Scientist: The target is a DUF1573 domain-containing protein from Cytophagales, and the modelled site is a set of strands and their adjoining loops. The binder is a nanobody, numbered sequentially rather than by an antibody scheme.

The target sequence is MKQVMKKSLIAVLCSLCTVSFAQQKQPFSTCSAAFIDSKMIVNLFQPTGQCRLSPKASGELTVKTIALSSTESKPLNKIPFTVAIRDKATNTLHMYSRKPMCQIPVQRVLANCKKGDNIVLLTVSNRYALPHNEILVK

The starting nanobody is QVQLVESGGGLVQPGGSLRLSCAASGFTISEDMMIWVRQAPGKGPEWIAYIYYTYIYFRDDSTKGRFTISRDNAKNTLYLQMTSLKPEDTALYYCAREGSIDDGETYRGPGTQVTVSS

Here is the predicted structure of the unmutated complex.
Amino acid sequence: MKQVMKKSLIAVLCSLCTVSFAQQKQPFSTCSAAFIDSKMIVNLFQPTGQCRLSPKASGELTVKTIALSSTESKPLNKIPFTVAIRDKATNTLHMYSRKPMCQIPVQRVLANCKKGDNIVLLTVSNRYALPHNEILVK
Amino acid sequence: QVQLVESGGGLVQPGGSLRLSCAASGFTISEDMMIWVRQAPGKGPEWIAYIYYTYIYFRDDSTKGRFTISRDNAKNTLYLQMTSLKPEDTALYYCAREGSIDDGETYRGPGTQVTVSS
């Protein structure tokens, strides 16, 4: 059940991206995930997965499309995103930037965060899903 | 020049419905974070919901189940559909375009009054 649910839940998460028909020439995977450098931020790529970062984290924050396999998800291409910060105390969202970006040093975003805030990643295309788009600053 | 003009407020009975509109000019709402905010008499402003591309967030579950935020990009207009209205929903409602740390100011309209009473 756990392995079947794991694969099934990943497929459900990514079904919001699209299913490519052969004649449409689209990528098979339309799901995405957040990374620091080459490392995926979510601890488990399932609906219950959590994204957490230390306020001292450093590296390149990106969002990349994911290719699914029987055992793992592999990153493919960077996609544009914007960043907002959810304030813990007020639950208010504040845009870090209005212009989309393909990467940002995560320490720049963290410099505007307090413990308990969330970094909110927002894709600017309805073609790709980002199911784990909020990162708790711990 | 950025302008936001709200309409659709009024007096409604408890349990009733209203659709608020926010007509925007001077920018394209499809590319910015748009927010509905309300302010009850004697209280500070309270954000209700925001919309950015496919993302929609509500401040709390009570409004999430009763209110719907949407937009018509062809008309450059933001909407707030309110249902099951309660007396505590009485407030001045206005829309805003959220600024950012690196890219400009928040703009908001003068608002439209919603009054829910018997």
């Amino acid at each position: 059940m756990k392995q079947v649910m794991k694969k099934s839940l990943i497929a459900v998460l990514c079904s919001l991206c699209t299913v490519s028909f052969a004649q449409q020439k689209q990528p098979f995977s339309t799901c995405s995930a957040a990374f620091i450098d080459s490392k995926m931020i979510v601890n488990l790529f399932q609906p219950t997965g959590q994204c957490r970062l230390s306020p001292k984290a450093s590296g390149e924050l990106t969002v990349k499309t994911i290719a699914l396999s029987s055992t793992e998800s592999k990153p493919l291409n960077k996609i544009p995103f914007t960043v907002a910060i959810r304030d813990k105390a007020t639950n208010t969202l504040h845009m870090y930037s209005r212009k989309p970006m393909c990467q940002i040093p995560v320490q720049r975003v963290l410099a505007n965060c307090k413990k308990g805030d969330n970094i909110v990643l927002l894709t600017v295309s309805n073609r790709y899903a980002l199911p784990h788009n909020e990162i708790l600053v711990k | 020049q950025v302008q936001l003009v709200e309409s659709g407020g009024g007096l409604v009975q408890p349990g009733g419905s209203l659709r608020l509109s926010c007509a925007a000019s001077g920018f394209t709402i499809s590319e910015d974070m748009m927010i509905w905010v309300r302010q009850a008499p004697g209280k500070g402003p309270e954000w209700i919901a925001y919309i950015y591309y496919t993302y929609i967030y509500f401040r709390d579950d009570s409004t999430k189940g009763r209110f719907t935020i949407s937009r018509d990009n062809a008309k450059n207009t933001l909407y707030l559909q309110m249902t099951s209205l309660k007396p505590e929903d009485t407030a001045l409602y206005y829309c805003a375009r959220e600024g950012s740390i690196d890219d400009g100011e928040t703009y908001r309209g003068p608002g439209t009054q919603v009054t829910v009473s018997s």

What are the comparisons based on?

Colleague: All structures and outcomes here are computed, and none is measured. Each design is compared with its parent, the best design so far.

Scientist: What does M33F do in the binder's CDR1?

Colleague: It ranks about level with the parent, so methionine stays. M33 rests against target M95, and phenylalanine also reaches target L93, but the extra hydrophobic contact brings no predicted benefit.

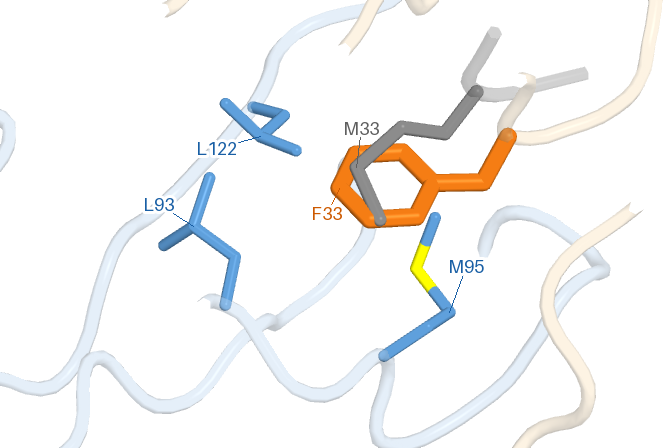
M33F is shown near target L93, M95 and L122, with the old side chain gray, the new one orange and target residues blue. Only one of the repeated predictions is pictured each time, with dashes for its possible hydrogen bonds; the text goes by what most predictions agree on, which may be fewer bonds.

Scientist: What about T54R together with R59H, both in CDR2?

Colleague: The pair comes out ahead in the prediction and becomes the parent. T54 lies against target N126, whereas arginine hydrogen-bonds to target T123 and to the backbone at T123 and S125. Position 59 keeps its backbone hydrogen bond to target N91, though binder W47 loses contact there. Arginine's reach and multiple donors plausibly suit exposed backbone, but this design cannot separate the two substitutions.

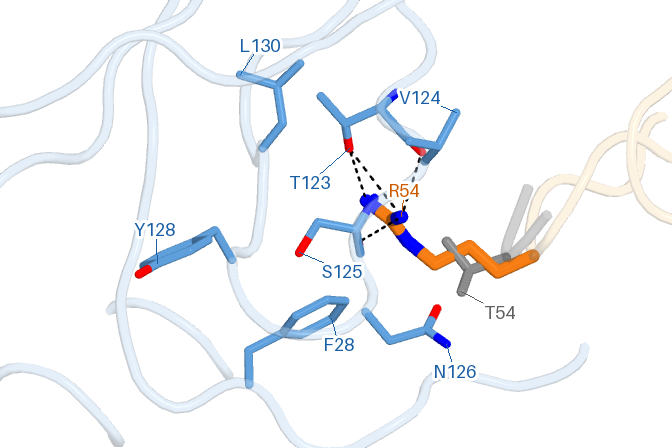
T54R is shown with target T123, S125, N126 and Y128.

Scientist: And D102E in CDR3?

Colleague: It ranks higher and is carried forward. Both residues form a backbone-to-backbone hydrogen bond with target Y96. Glutamate gives up contact with target S97 but adds another hydrogen bond to Y96 and a salt bridge to target R108, while binder Y55 gains contact with target T123. The extra methylene probably brings the carboxylate within reach of more partners.

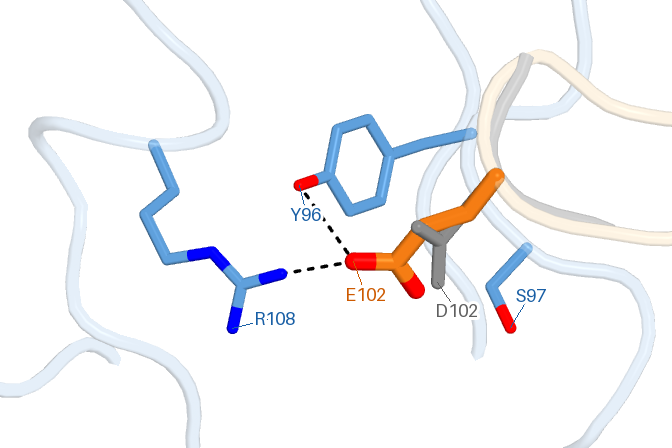
D102E appears beside target Y96, S97 and R108.

Scientist: How does Y57W in CDR2 fare with D103E in CDR3?

Colleague: The predicted effect is neutral, and the parent stays. Tryptophan covers target L93 and L122 as tyrosine does. D103 hydrogen-bonds to the backbone of target R98, whereas glutamate only grazes R98 and K99. The binder also shifts, and its Y55 loses packing against target T123, so the individual effects are hard to read.

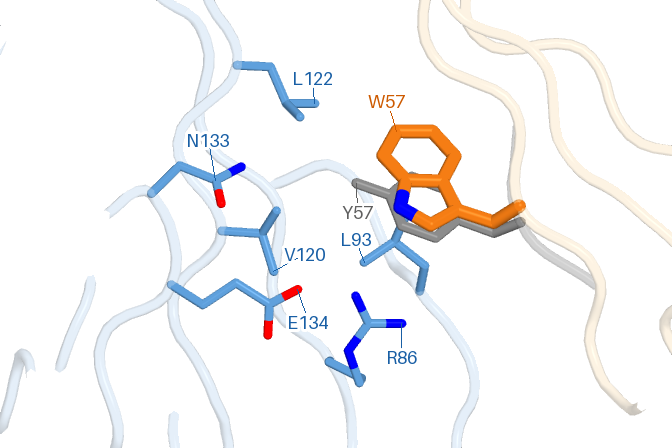
Y57W is shown among target R86, L93, V120 and L122.

Scientist: What happens with Y50V in CDR2 plus S100Q in CDR3?

Colleague: That design is strongly disfavored by the calculation and is dropped. In the parent, Y50 lies against target L93 and hydrogen-bonds to its backbone, while S100 fits against target M95 and S97. The variant cannot be placed reliably, so its contacts are unknown. Valine may be too short, glutamine too bulky, or both.

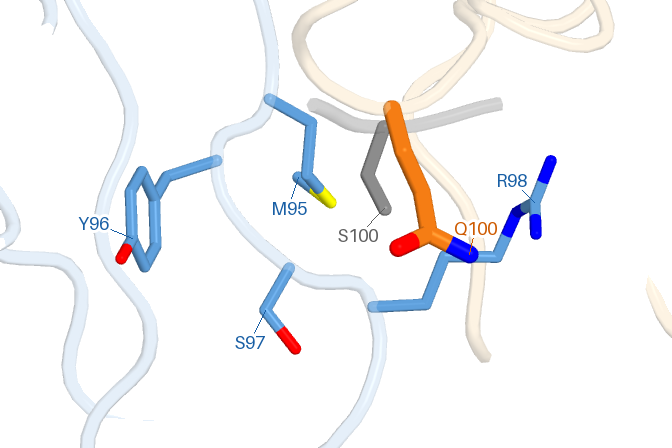
S100Q is shown alongside target M95, Y96, S97 and R98.

Scientist: What about Y52M in CDR2?

Colleague: The calculation favors it, making it the new parent. Methionine loses tyrosine's hydrogen bond to target T82 but still touches T82, M95 and L122. Next door, binder Y53 gains contacts with target T82, L122 and T123. A slimmer, flexible side chain seems to let the neighboring ring settle onto the target.

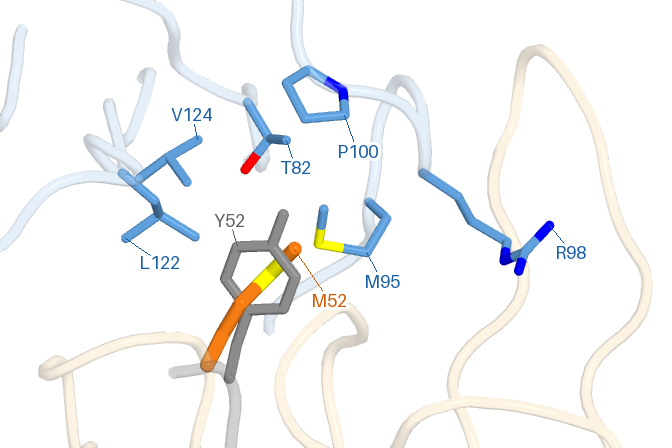
Y52M appears with target T82, M95, L122 and V124.

Scientist: And M33L, back in CDR1?

Colleague: It ranks lower, so M33 is kept. Either side chain touches target M95. Elsewhere, binder E102 loses contact with target S97 and regains the salt bridge to target R108, which the current parent's model lacks. These contacts do not clearly explain the decline.

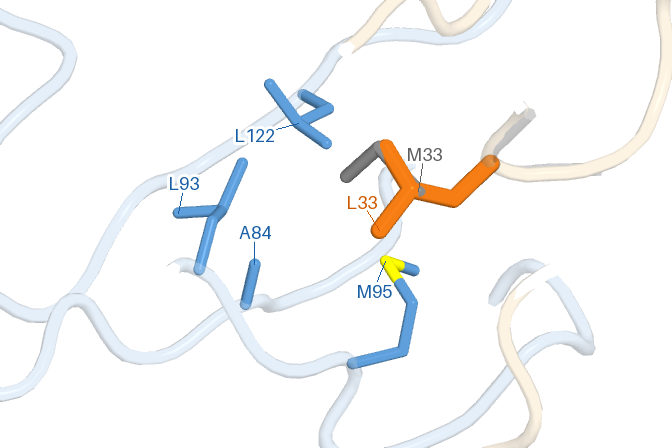
M33L is shown near target A84, L93, M95 and L122.

Scientist: What does E98N do in CDR3?

Colleague: The ranking is essentially unchanged, and it is not adopted. Glutamate's contact with target M95 gives way to a hydrogen bond from asparagine to the backbone of target L93. Binder M33 also reaches L93, while binder Y57 and H59 lose touch with target V120 and T92, respectively. The gains and losses may cancel.

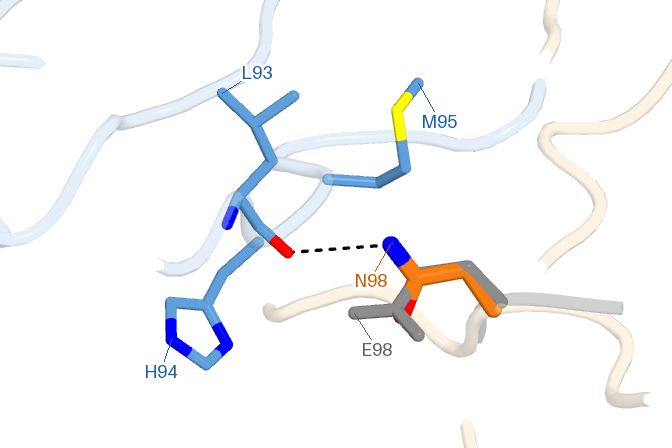
E98N appears beside target L93, H94 and M95.

Scientist: How about Y50K with Y55F, both in CDR2?

Colleague: They come out about even with the parent, which stays. Lysine keeps the hydrogen bond to the backbone of target L93 without the ring's packing. Phenylalanine does the converse, still lying against target L122 and T123 but losing the hydrogen bonds to T123. Binder R54, Y57 and H59 also shed contacts. Apparently neither the ring at 50 nor the hydroxyl at 55 is essential.

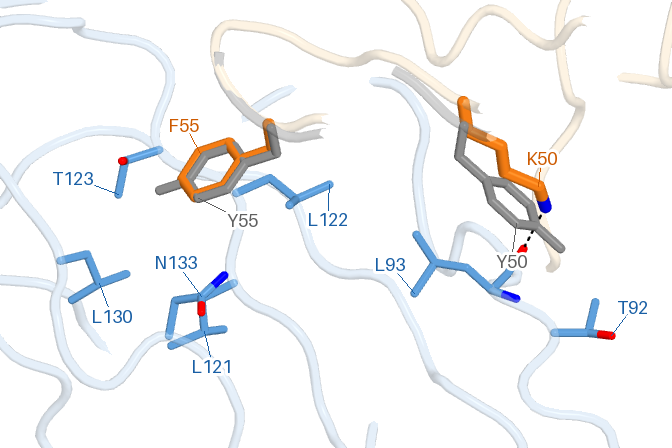
Y55F and Y50K are shown with target L93, L122 and T123.

Scientist: What if H59R restores the starting residue in CDR2?

Colleague: It makes little difference to the prediction, and histidine remains. H59 hydrogen-bonds with target T90 and N91 and touches T92, whereas arginine only brushes N91. Those contacts therefore seem to count for little, which suggests that T54R supplies the earlier pair's gain, although the parent has changed since.

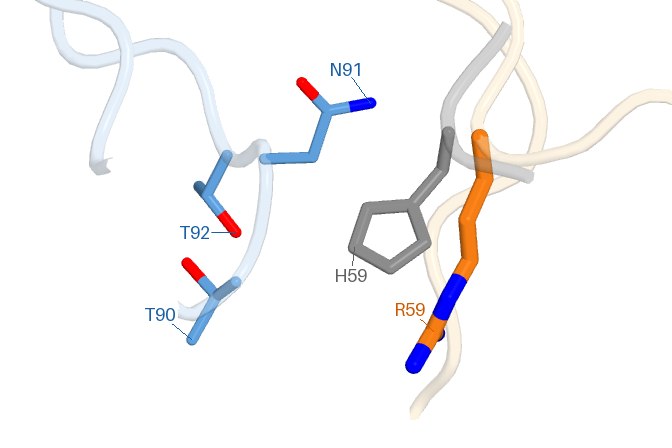
H59R is shown beside target T90, N91 and T92.

Scientist: And M52F in the same loop?

Colleague: It falls far behind in the prediction and is set aside. Phenylalanine touches target T82, M95 and L122 just as methionine does, but binder Y53 loses its contacts with target T82, L122 and T123. Y53 also lacks them with tyrosine at 52, so an aromatic ring here probably obstructs its neighbor.

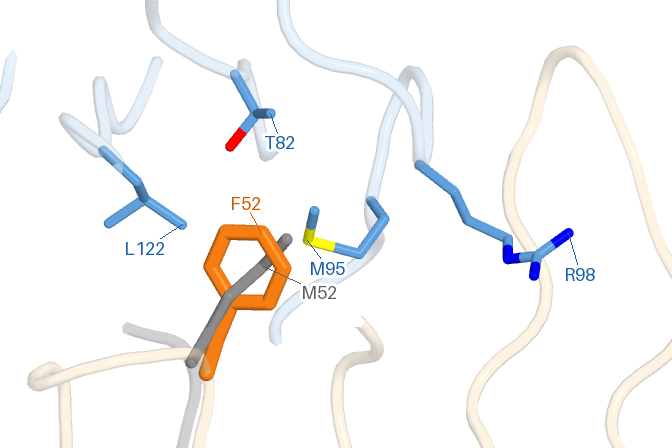
M52F appears among target T82, M95, R98 and L122.

Scientist: What about Y55R in CDR2 with D103I in CDR3?

Colleague: The predicted effect is strongly negative, and neither is kept. The parent's Y55 lies against target L122 and T123 and hydrogen-bonds to T123, while D103 bonds to the backbone of target R98. No dependable arrangement emerges for the variant. Arginine may replace the ring poorly, and isoleucine's side chain cannot hydrogen-bond, but either substitution could be responsible.

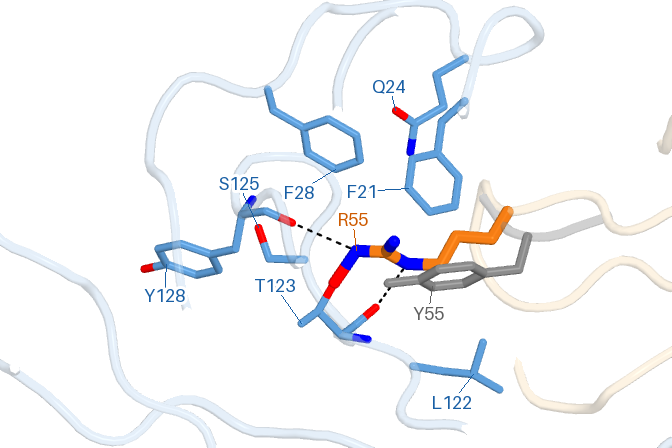
Y55R is shown near target F28, L122, T123 and Y128.

Scientist: How does M33I in CDR1 do with D103R in CDR3?

Colleague: This design ranks far lower, leaving the parent in place. Its position on the target is too uncertain to show what becomes of the contacts with target M95 and R98. Arginine at 103 could be repelled by R98, and branched isoleucine may fit less well than methionine, but neither effect is isolated.

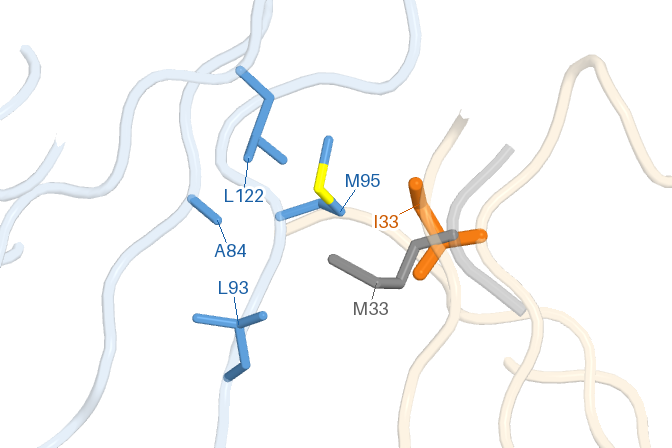
M33I appears with target A84, L93, M95 and L122.

Scientist: What does Y53L do in CDR2?

Colleague: The calculation disfavors it heavily, so tyrosine stays. The ring spans target T82, L122, T123 and V124, while leucine reaches only V124. Binder Y57 also loses its contacts with target V120, L122 and N133, despite some gains elsewhere. This patch seems to need the breadth of a ring as well as hydrophobicity.

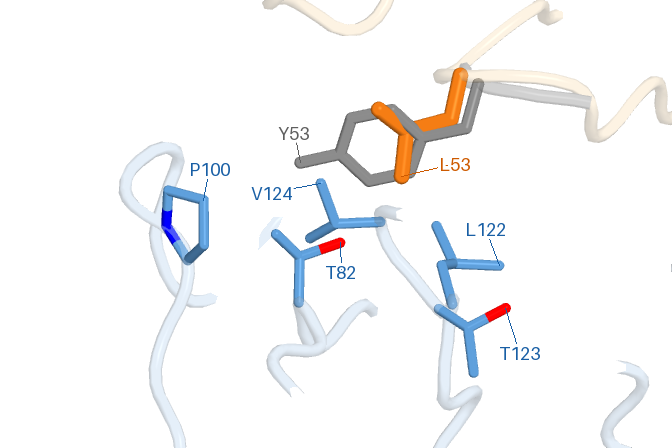
Y53L is shown against target T82, L122, T123 and V124.

Scientist: And Y57L, also in CDR2?

Colleague: It comes out behind and is not retained. Tyrosine contacts target R86, L93, V120 and L122 and hydrogen-bonds to N133. Leucine keeps only L93, probably because it is shorter and has no polar tip. New contacts from binder M33 and H59 apparently do not compensate.

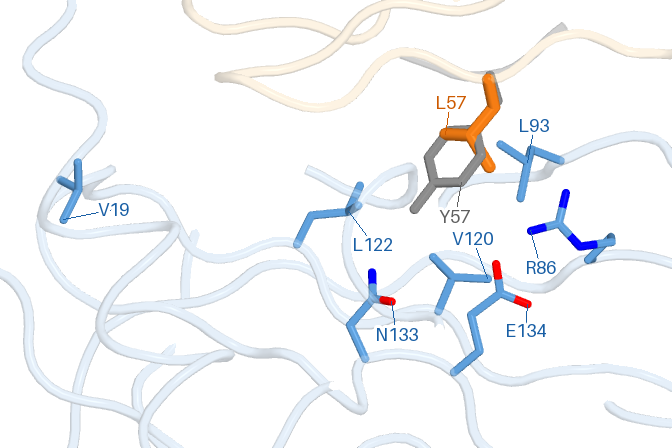
Y57L appears among target R86, L93, V120, L122 and N133.

Scientist: Which design is best overall?

Colleague: The one carrying Y52M, T54R, R59H and D102E. It ranks far higher than the start, and its interface is predicted with confidence.

Its sequence is QVQLVESGGGLVQPGGSLRLSCAASGFTISEDMMIWVRQAPGKGPEWIAYIMYRYIYFHDDSTKGRFTISRDNAKNTLYLQMTSLKPEDTALYYCAREGSIEDGETYRGPGTQVTVSS

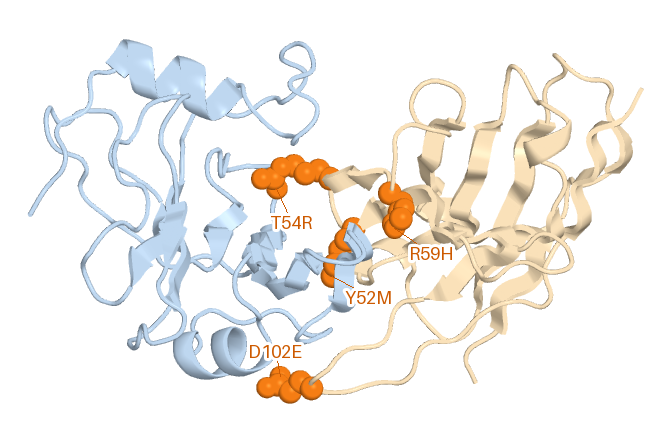
The whole final complex shows the target in pale blue, the binder in pale orange and the side chains that differ from the start as orange spheres.

Scientist: So what does this target want from a binder?

Colleague: The predictions favor a CDR2 that covers the strands around target L93, M95 and L122. That means broad rings at binder 53 and 57, with tryptophan apparently tolerated at 57, and flexible methionine at 52 to leave Y53 room. Paired substitutions point more tentatively to arginine at 54 for bonding to target backbone, a long hydrogen-bond donor at 50 and a ring at 55. In CDR3, glutamate is favored over aspartate at 102, beside target Y96.

They disfavor a ring at binder 52 and leucine at 33, 53 or 57. Keeping 100 small and 103 acidic near target R98 looks prudent, though that evidence also comes only from pairs.